Nanobody substitutions against ribonuclease HII

The target was ribonuclease HII from Actinomycetota, an enzyme that cleaves RNA in RNA–DNA hybrids.

Target sequence: MPRAKKNRPTLDFENNLFSRGAKLIAGMDEVGRGCLAGPVSVGVAVISVDCVNPPENLADSKLLTHEQREELLPLVKTWVKDFAVGHASNDEIDEIGLTRALRRAGRRALVQLEAKPDHLILDGKHNWLMPEKETQNMFEKEFDDGPLSADLKIITQVKADLTCASVAAASIVAKTTRDQMMAELSKEFPNYFWAENKGYAAPEHLEAIKSFGATKYHRVSWKTFQHD

Starting nanobody: QVQLVESGGGLVQAGGSLRLSCAASGRGFIPYIMGWFRQAPGKEREFVAVVGGARGTTDYAHSVKGRFTISRDNAKNTVYLQMNSLKPEDTAVYYCAVKVDNEDEGPKVYWGQGTQVTVSS

Here is the predicted structure of the unmutated complex.
Amino acid sequence: MPRAKKNRPTLDFENNLFSRGAKLIAGMDEVGRGCLAGPVSVGVAVISVDCVNPPENLADSKLLTHEQREELLPLVKTWVKDFAVGHASNDEIDEIGLTRALRRAGRRALVQLEAKPDHLILDGKHNWLMPEKETQNMFEKEFDDGPLSADLKIITQVKADLTCASVAAASIVAKTTRDQMMAELSKEFPNYFWAENKGYAAPEHLEAIKSFGATKYHRVSWKTFQHD
Amino acid sequence: QVQLVESGGGLVQAGGSLRLSCAASGRGFIPYIMGWFRQAPGKEREFVAVVGGARGTTDYAHSVKGRFTISRDNAKNTVYLQMNSLKPEDTAVYYCAVKVDNEDEGPKVYWGQGTQVTVSS
């Protein structure tokens, strides 16, 4: 059978770090950043220098069907040395902003780990785990972001969810956890179709907001909810 | 485009009180974080107080804790600073600031023009 995809995540980036002295590498990825409702969630997955090859069909969570993610999840949990998911609520996002909420969620994920990473691969080009520049951080210095080890080496990597197996694993645990949370919220507020749209701005979600208004789980400080 | 309009500054004797107001107007949006900063002549701008939007969580600079109270009225999109037991060292230009941070507008701070507070001995 021909290969379905050519650019599956590998351990190449992680193995390079291991060759340079890393012993425990965390991959980190977020989900729900662009949602109108629900939390933002951050997954972390830890692998060690002696890890075996990743599950054969591992891919970024966005490239998988629900069924494929459910099949992969137990394999990912067995493959990684440790994993966790951290959350920041829609109320937190409305109170302190998206970037600082992501920081809290990521740090909450890290605090749960029993296996303490020495390196972290963060998907994207911006290190939101750390405070912004001093002059832009004046508000942030007065809020608690949660603990972060000073010894953790954080490396941002663009499209790491597509290329780094640790980050792809993090994406799977984050997505499955947040999707289940949104399905549970949908039972309380079924008219918004969160079980299907996961809180994103699908047409049916937007129409429900027009018809029924915002709920306690909506990010009401955001543009969609602003009067103009 | 965000307009921040401060008011309530002025001259007051030590031990007195002032209430500063700052309205964020001209747009139908709710700032996520609102706060007050101040700058005395020859010094750097310093943090005074902050209030979050969703739960109204507050925090204060050590130098003003117990004397100043920040609050906000989301219906009026306005933040207040009640300043009691004023001291000459509170003399500064006080700036309102608001922070926006969502998917469309990444973290950005908007500043008011400032209002002078002068505390005489």
């Amino acid at each position: 059978m021909p290969r379905a995809k050519k650019n599956r995540p590998t351990l190449d980036f992680e193995n390079n770090l291991f060759s340079r002295g890393a012993k425990l590498i965390a991959g980190m990825d977020e989900v729900g950043r662009g949602c109108l409702a629900g939390p933002v969630s951050v997954g972390v997955a830890v692998i060690s220098v002696d890890c075996v090859n990743p599950p054969e069909n591992l891919a970024d969570s966005k490239l998988l069907t629900h069924e494929q993610r459910e099949e992969l999840l137990p394999l990912v949990k067995t493959w990684v040395k440790d994993f966790a998911v951290g959350h920041a609520s829609n109320d937190e996002i409305d109170e302190i902003g998206l970037t600082r909420a992501l920081r809290r969620a990521g740090r909450r994920a890290l605090v749960q780990l029993e296996a303490k990473p020495d390196h972290l691969i963060l998907d994207g080009k911006h290190n939101w785990l750390m405070p912004e520049k001093e002059t832009q951080n004046m508000f942030e210095k007065e809020f608690d972001d949660g603990p972060l080890s000073a010894d953790l080496k954080i490396i941002t990597q663009v499209k790491a969810d597509l290329t780094c197996a640790s980050v792809a694993a993090a994406s799977i645990v984050a997505k499955t956890t947040r999707d289940q949370m949104m399905a549970e919220l949908s039972k309380e507020f079924p008219n918004y179709f969160w079980a299907e749209n996961k809180g994103y701005a699908a047409p049916e979600h937007l129409e429900a907001i027009k018809s029924f208004g915002a709920t306690k789980y909506h990010r009401v400080s955001w543009k969609t909810f602003q009067h103009d | 485009q965000v307009q921040l309009v401060e008011s309530g500054g002025g001259l007051v004797q030590a031990g007195g009180s002032l209430r500063l107001s700052c309205a964020a107007s001209g747009r139908g949006f709710i700032p996520y974080i609102m706060g007050w900063f101040r700058q005395a002549p020859g010094k750097e701008r310093e943090f005074v107080a902050v209030v979050g939007g969703a739960r109204g969580t507050t925090d204060y600079a050590h130098s003003v804790k117990g004397r100043f109270t920040i609050s906000r009225d989301n219906a009026k999109n306005t933040v207040y600073l009640q300043m009691n037991s004023l001291k000459p060292e509170d003399t500064a230009v006080y700036y309102c600031a608001v922070k926006v941070d969502n998917e469309d507008e990444g973290p950005k701070v908007y500043w008011g023009q400032g209002t002078q507070v002068t505390v005489s001995s």

The site covered the target's largely helical stretch from D91 to R103, a segment from M138 to F143, and loop residues around S221. Numbering runs sequentially along each chain, with no antibody scheme. All structures and outcomes here were computed, and none came from an assay. Each trial was compared with the baseline, the best design up to that point.

Trial 1. With G53W in CDR2, the nanobody was expected to be a much stronger binder. Glycine had only grazed the target's D94 and E95, whereas tryptophan lay against D94, V220 and S221. The large ring probably filled unused space between helix and loop. The binder's R55 also gained a salt bridge to the target's E95, though T57 lost a hydrogen bond to it. G53W entered the baseline.

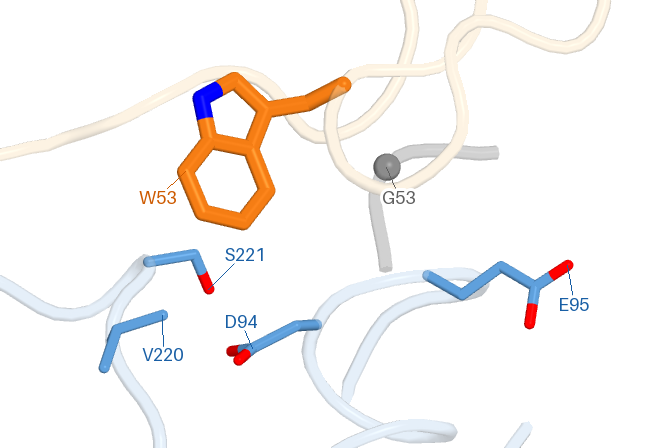
G53W beside the target's D94, E95, V220 and S221, with the old side chain gray, the new one orange and target residues blue. Each close-up shows one of several predicted models, with close polar atoms joined by dashes; the text follows the consensus of the predictions, so the two can differ.

Trial 2. I33T in CDR1 gave a predicted weaker binder. Threonine kept isoleucine's contact with the target's F139 and added a hydrogen bond to the E95 backbone, but the binder's Y32 left the target's I96 and R55 lost its salt bridge. A small polar group seemed a poor substitute beside an aromatic ring, so I33 stayed.

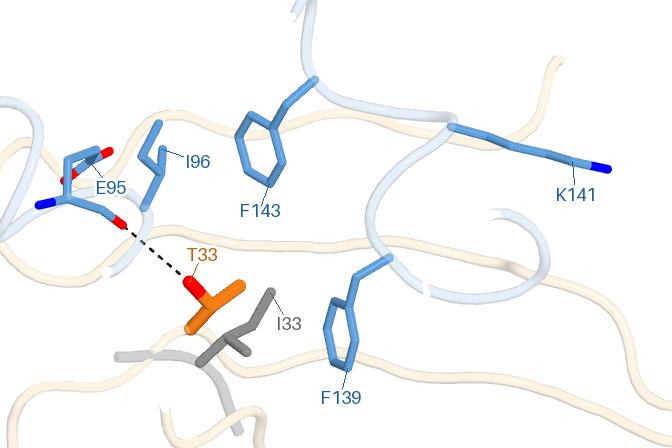
I33T with the target's E95, I96, F139 and F143.

Trial 3. E103L in CDR3 was expected to make a much weaker binder and was dropped. Glutamate had rested on the target's G34 and W222; leucine kept W222 and made a backbone hydrogen bond to R33. The binder's N102 lost W222, and D101 lost a backbone bond to the target's L98. CDR3 may have been unsettled, although contacts gained elsewhere left the size of the effect unexplained.

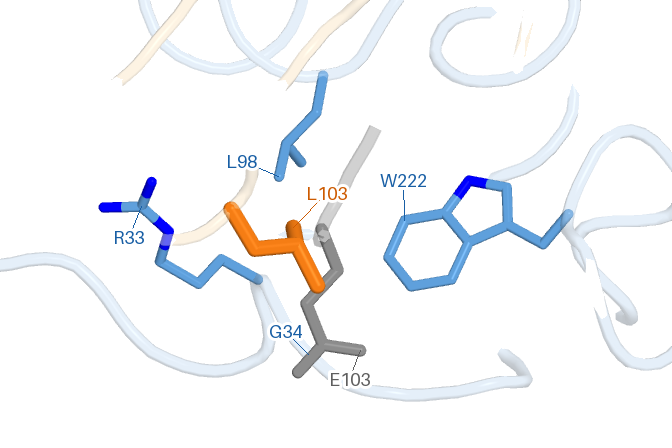
E103L near the target's R33, G34 and W222.

Trial 4. A54L in CDR2 and K99E in CDR3 together yielded a design expected to be a much stronger binder. Leucine added the target's D91 to alanine's contacts with D94 and E95. Glutamate, like lysine, touched the target's F139, but also formed a salt bridge with R100, plausibly replacing repulsion with attraction. The pose shifted too, bringing the binder's Y32 onto the target's D94 and S221. Both substitutions were carried forward, though this trial alone could not divide the credit.

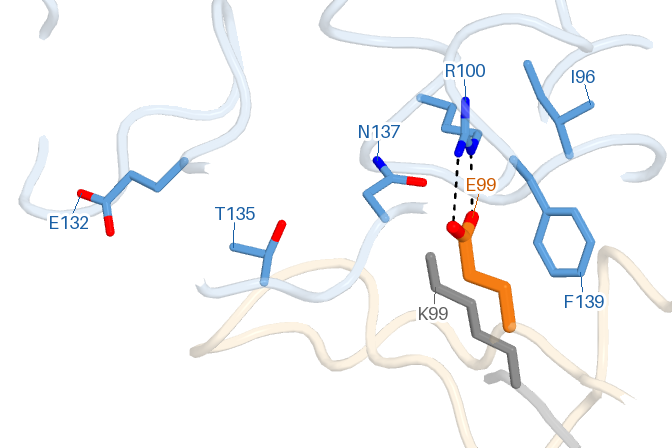
K99E among the target's I96, R100, N137 and F139.

Trial 5. The reversion L54A was expected to leave an equally strong binder, or nearly so. Alanine gave up leucine's packing on the target's D91 and E95 but still touched D94 and bonded to E95 through its backbone. Leucine's bulk thus seemed dispensable, pointing to K99E as the source of the previous gain. The baseline kept L54.

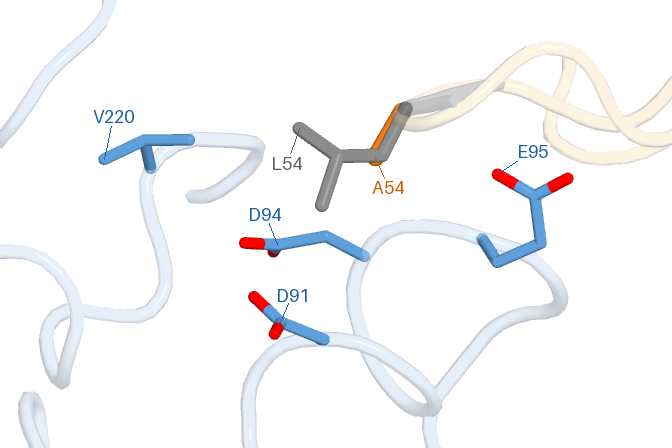
L54A beside the target's D91, D94 and E95.

Trial 6. After W53R, a much weaker binder was predicted. Arginine kept the backbone bond to the target's E95 and hydrogen-bonded to S221, but traded tryptophan's packing on D94 and S221 for I96 and G97. It formed no salt bridge despite the nearby acids, and probably could not replace the broad ring. W53 was retained.

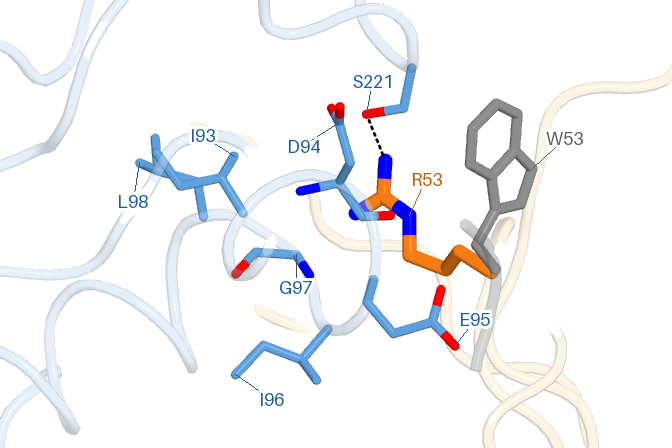
W53R with the target's D94, E95, I96, G97 and S221.

Trial 7. D101V in CDR3 produced what was expected to be a much weaker binder. Aspartate had hydrogen-bonded to the target's L98 and T99 backbone and to the T99 side chain. Valine, whose side chain cannot make such bonds, merely touched G97. Losing this polar anchor was the likely cause, and D101 stayed.

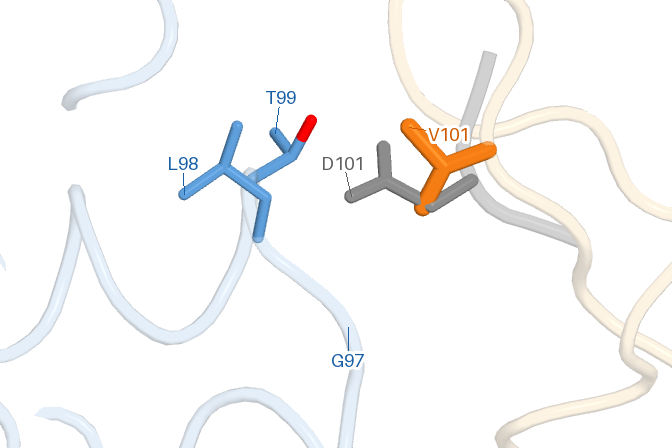
D101V against the target's G97, L98 and T99.

Trial 8. I33F was predicted to be a weaker binder and was set aside. Phenylalanine kept isoleucine's contacts with the target's I96, F139 and F143 but not R100. The binder's V50 lost the target's F143, while W53 lost D94 and its backbone bond to E95. Taken with threonine, this suggested that position 33 needed the right size as well as hydrophobicity.

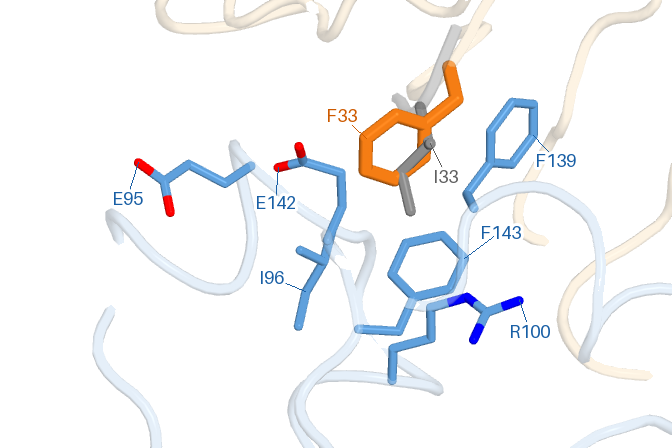
I33F among the target's I96, R100, F139 and F143.

Trial 9. A weaker binder was expected from W53K. Lysine still touched the target's E95 and S221 and kept the backbone bond, but, like arginine, lost D94 and made no salt bridge. Aromatic bulk again appeared to matter more here than positive charge, so tryptophan remained.

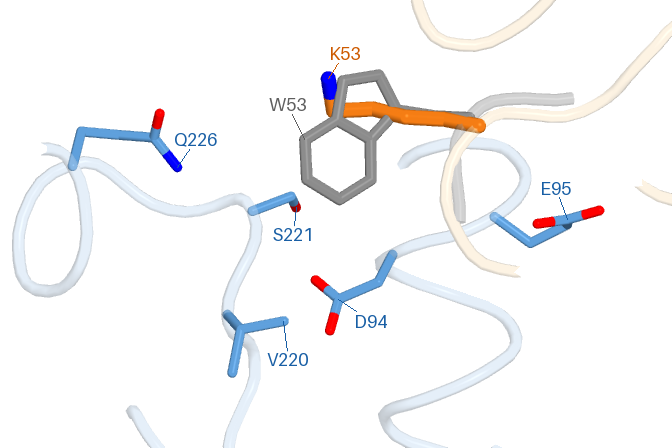
W53K near the target's D94, E95, V220 and S221.

Trial 10. With L54K, the design was expected to be neither a stronger nor a weaker binder. Lysine exchanged leucine's packing on the target's D91 and E95 for salt bridges to D91 and D94 and a contact with V220. Exposed ion pairs often barely repay the cost of shedding water, which may have applied here. All three residues tried at this position could bond to E95 through the backbone. L54 stayed.

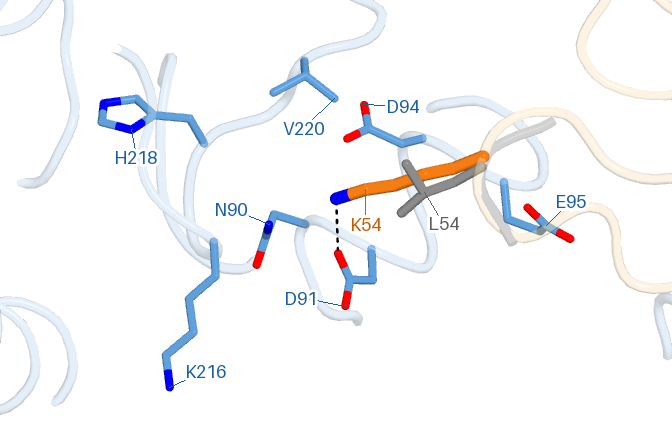
L54K with the target's D91, D94, E95 and V220.

Trial 11. K108Q in CDR3 left the predicted binding strength about the same. Lysine had only brushed the target's T135, and glutamine found no lasting partner, so the position seemed peripheral. The baseline was unchanged.

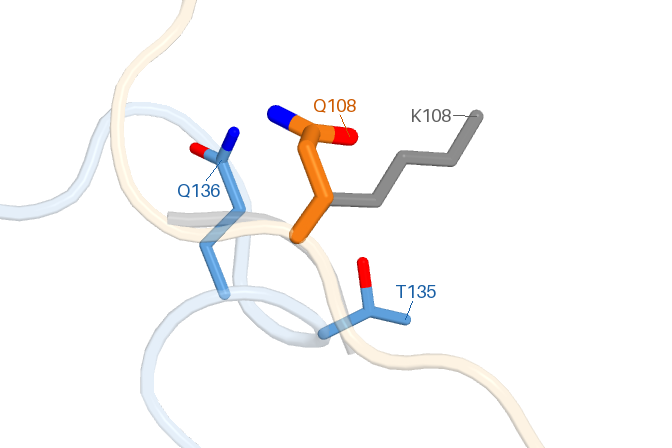
K108Q near the target's T135 and Q136.

Trial 12. G52Y in CDR2 was expected to give a much weaker binder. Glycine had lightly touched the target's E95 and F143. Tyrosine hydrogen-bonded to E142, but the binder's Y32 lost its contacts with the target's D94 and S221. There was probably no room for a ring without moving the nanobody, and G52 was kept.

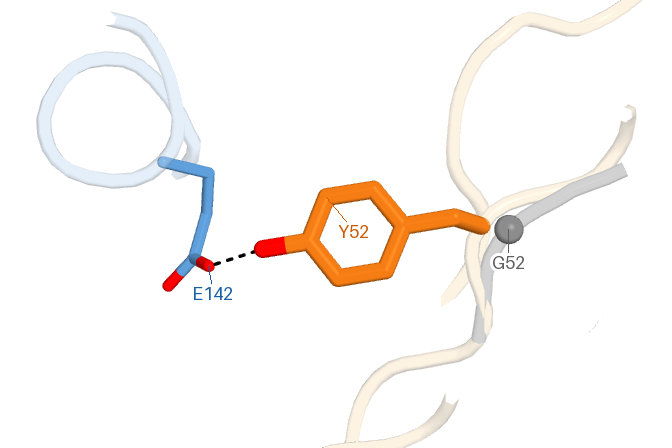
G52Y and the target's E142, with the old binder laid onto the new pose.

Trial 13. E99N made for a predicted weaker binder. Asparagine still touched the target's F139 but lacked glutamate's salt bridge to R100. Since glutamate fared better than both lysine and this shorter, neutral residue, a negative charge reaching R100 was the likely advantage. E99 remained.

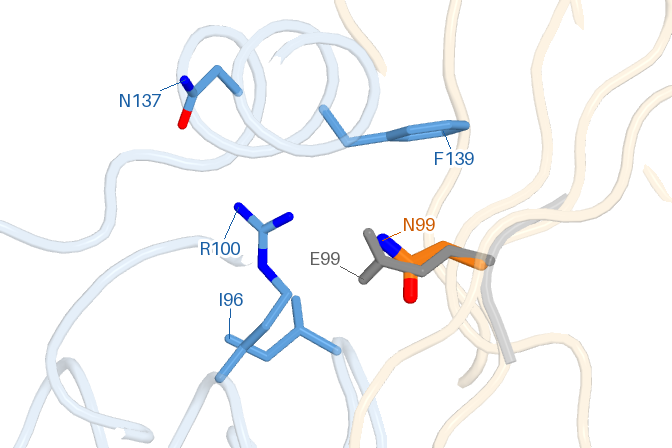
E99N beside the target's R100 and F139.

Trial 14. Combining D59E in CDR2 with D101Y, the nanobody was expected to be a much weaker binder. Aspartate 59 had sat near the target's like-charged E142, and glutamate packed against it. Tyrosine 101 reached the target's R33 and still touched T99, but lost aspartate's hydrogen bonds to L98 and T99. That loss echoed D101V, although neither substitution was tested alone. Both were discarded.

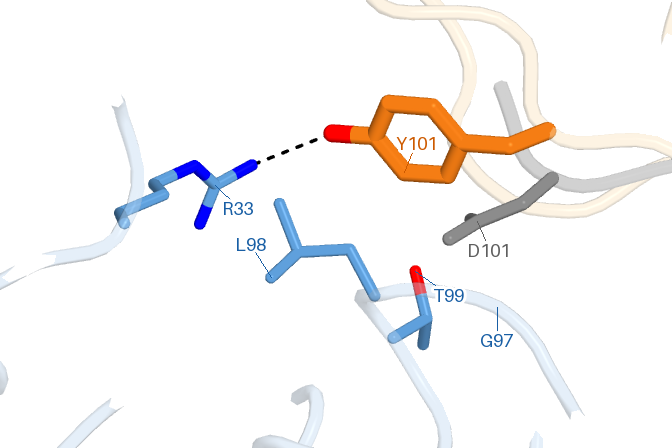
D101Y with the target's R33, G97, L98 and T99.

Trial 15. G56R in CDR2 was expected to yield a stronger binder. Arginine preserved glycine's backbone hydrogen bond to the target's E95 and added a salt bridge to D91, which the binder's R55 gave up. Because the bridge only changed hands, the contacts did not fully explain the gain; position 56 may have offered better geometry. G56R joined the baseline.

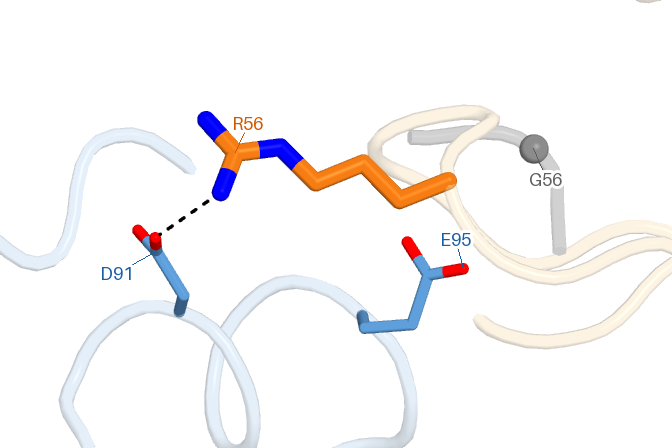
G56R next to the target's D91 and E95.

The best design carried G53W, A54L, G56R and K99E. It was expected to be a much stronger binder than the starting nanobody, with a confidently modelled interface.

Final nanobody: QVQLVESGGGLVQAGGSLRLSCAASGRGFIPYIMGWFRQAPGKEREFVAVVGWLRRTTDYAHSVKGRFTISRDNAKNTVYLQMNSLKPEDTAVYYCAVEVDNEDEGPKVYWGQGTQVTVSS

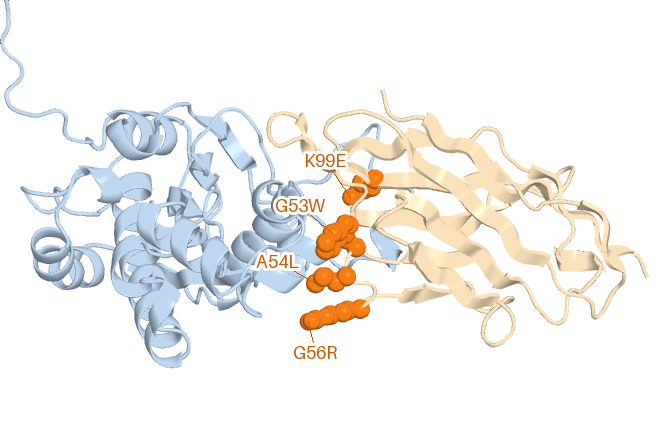
The final complex, with the target pale blue, the binder pale orange and side chains that differ from the start as orange spheres.

For this target, the predictions favored a large aromatic at binder position 53 against the target's D94, V220 and S221, glutamate at 99 facing R100, and aspartate at 101 bonding to L98 and T99. They also favored arginine at 56 near the target's D91 and a medium-sized hydrophobic residue at 33 against I96, F139 and F143. In the final model, the binder's CDR2 backbone held the target's E95, while framework residues F37 and W111 covered M138; these framework positions were never varied.

Binder positions 54 and 108 tolerated the alternatives tried. The predictions argued against bulk at 52, basic residues at 53, threonine or phenylalanine at 33, lysine or asparagine at 99, leucine at 103, and giving up the aspartate at 101.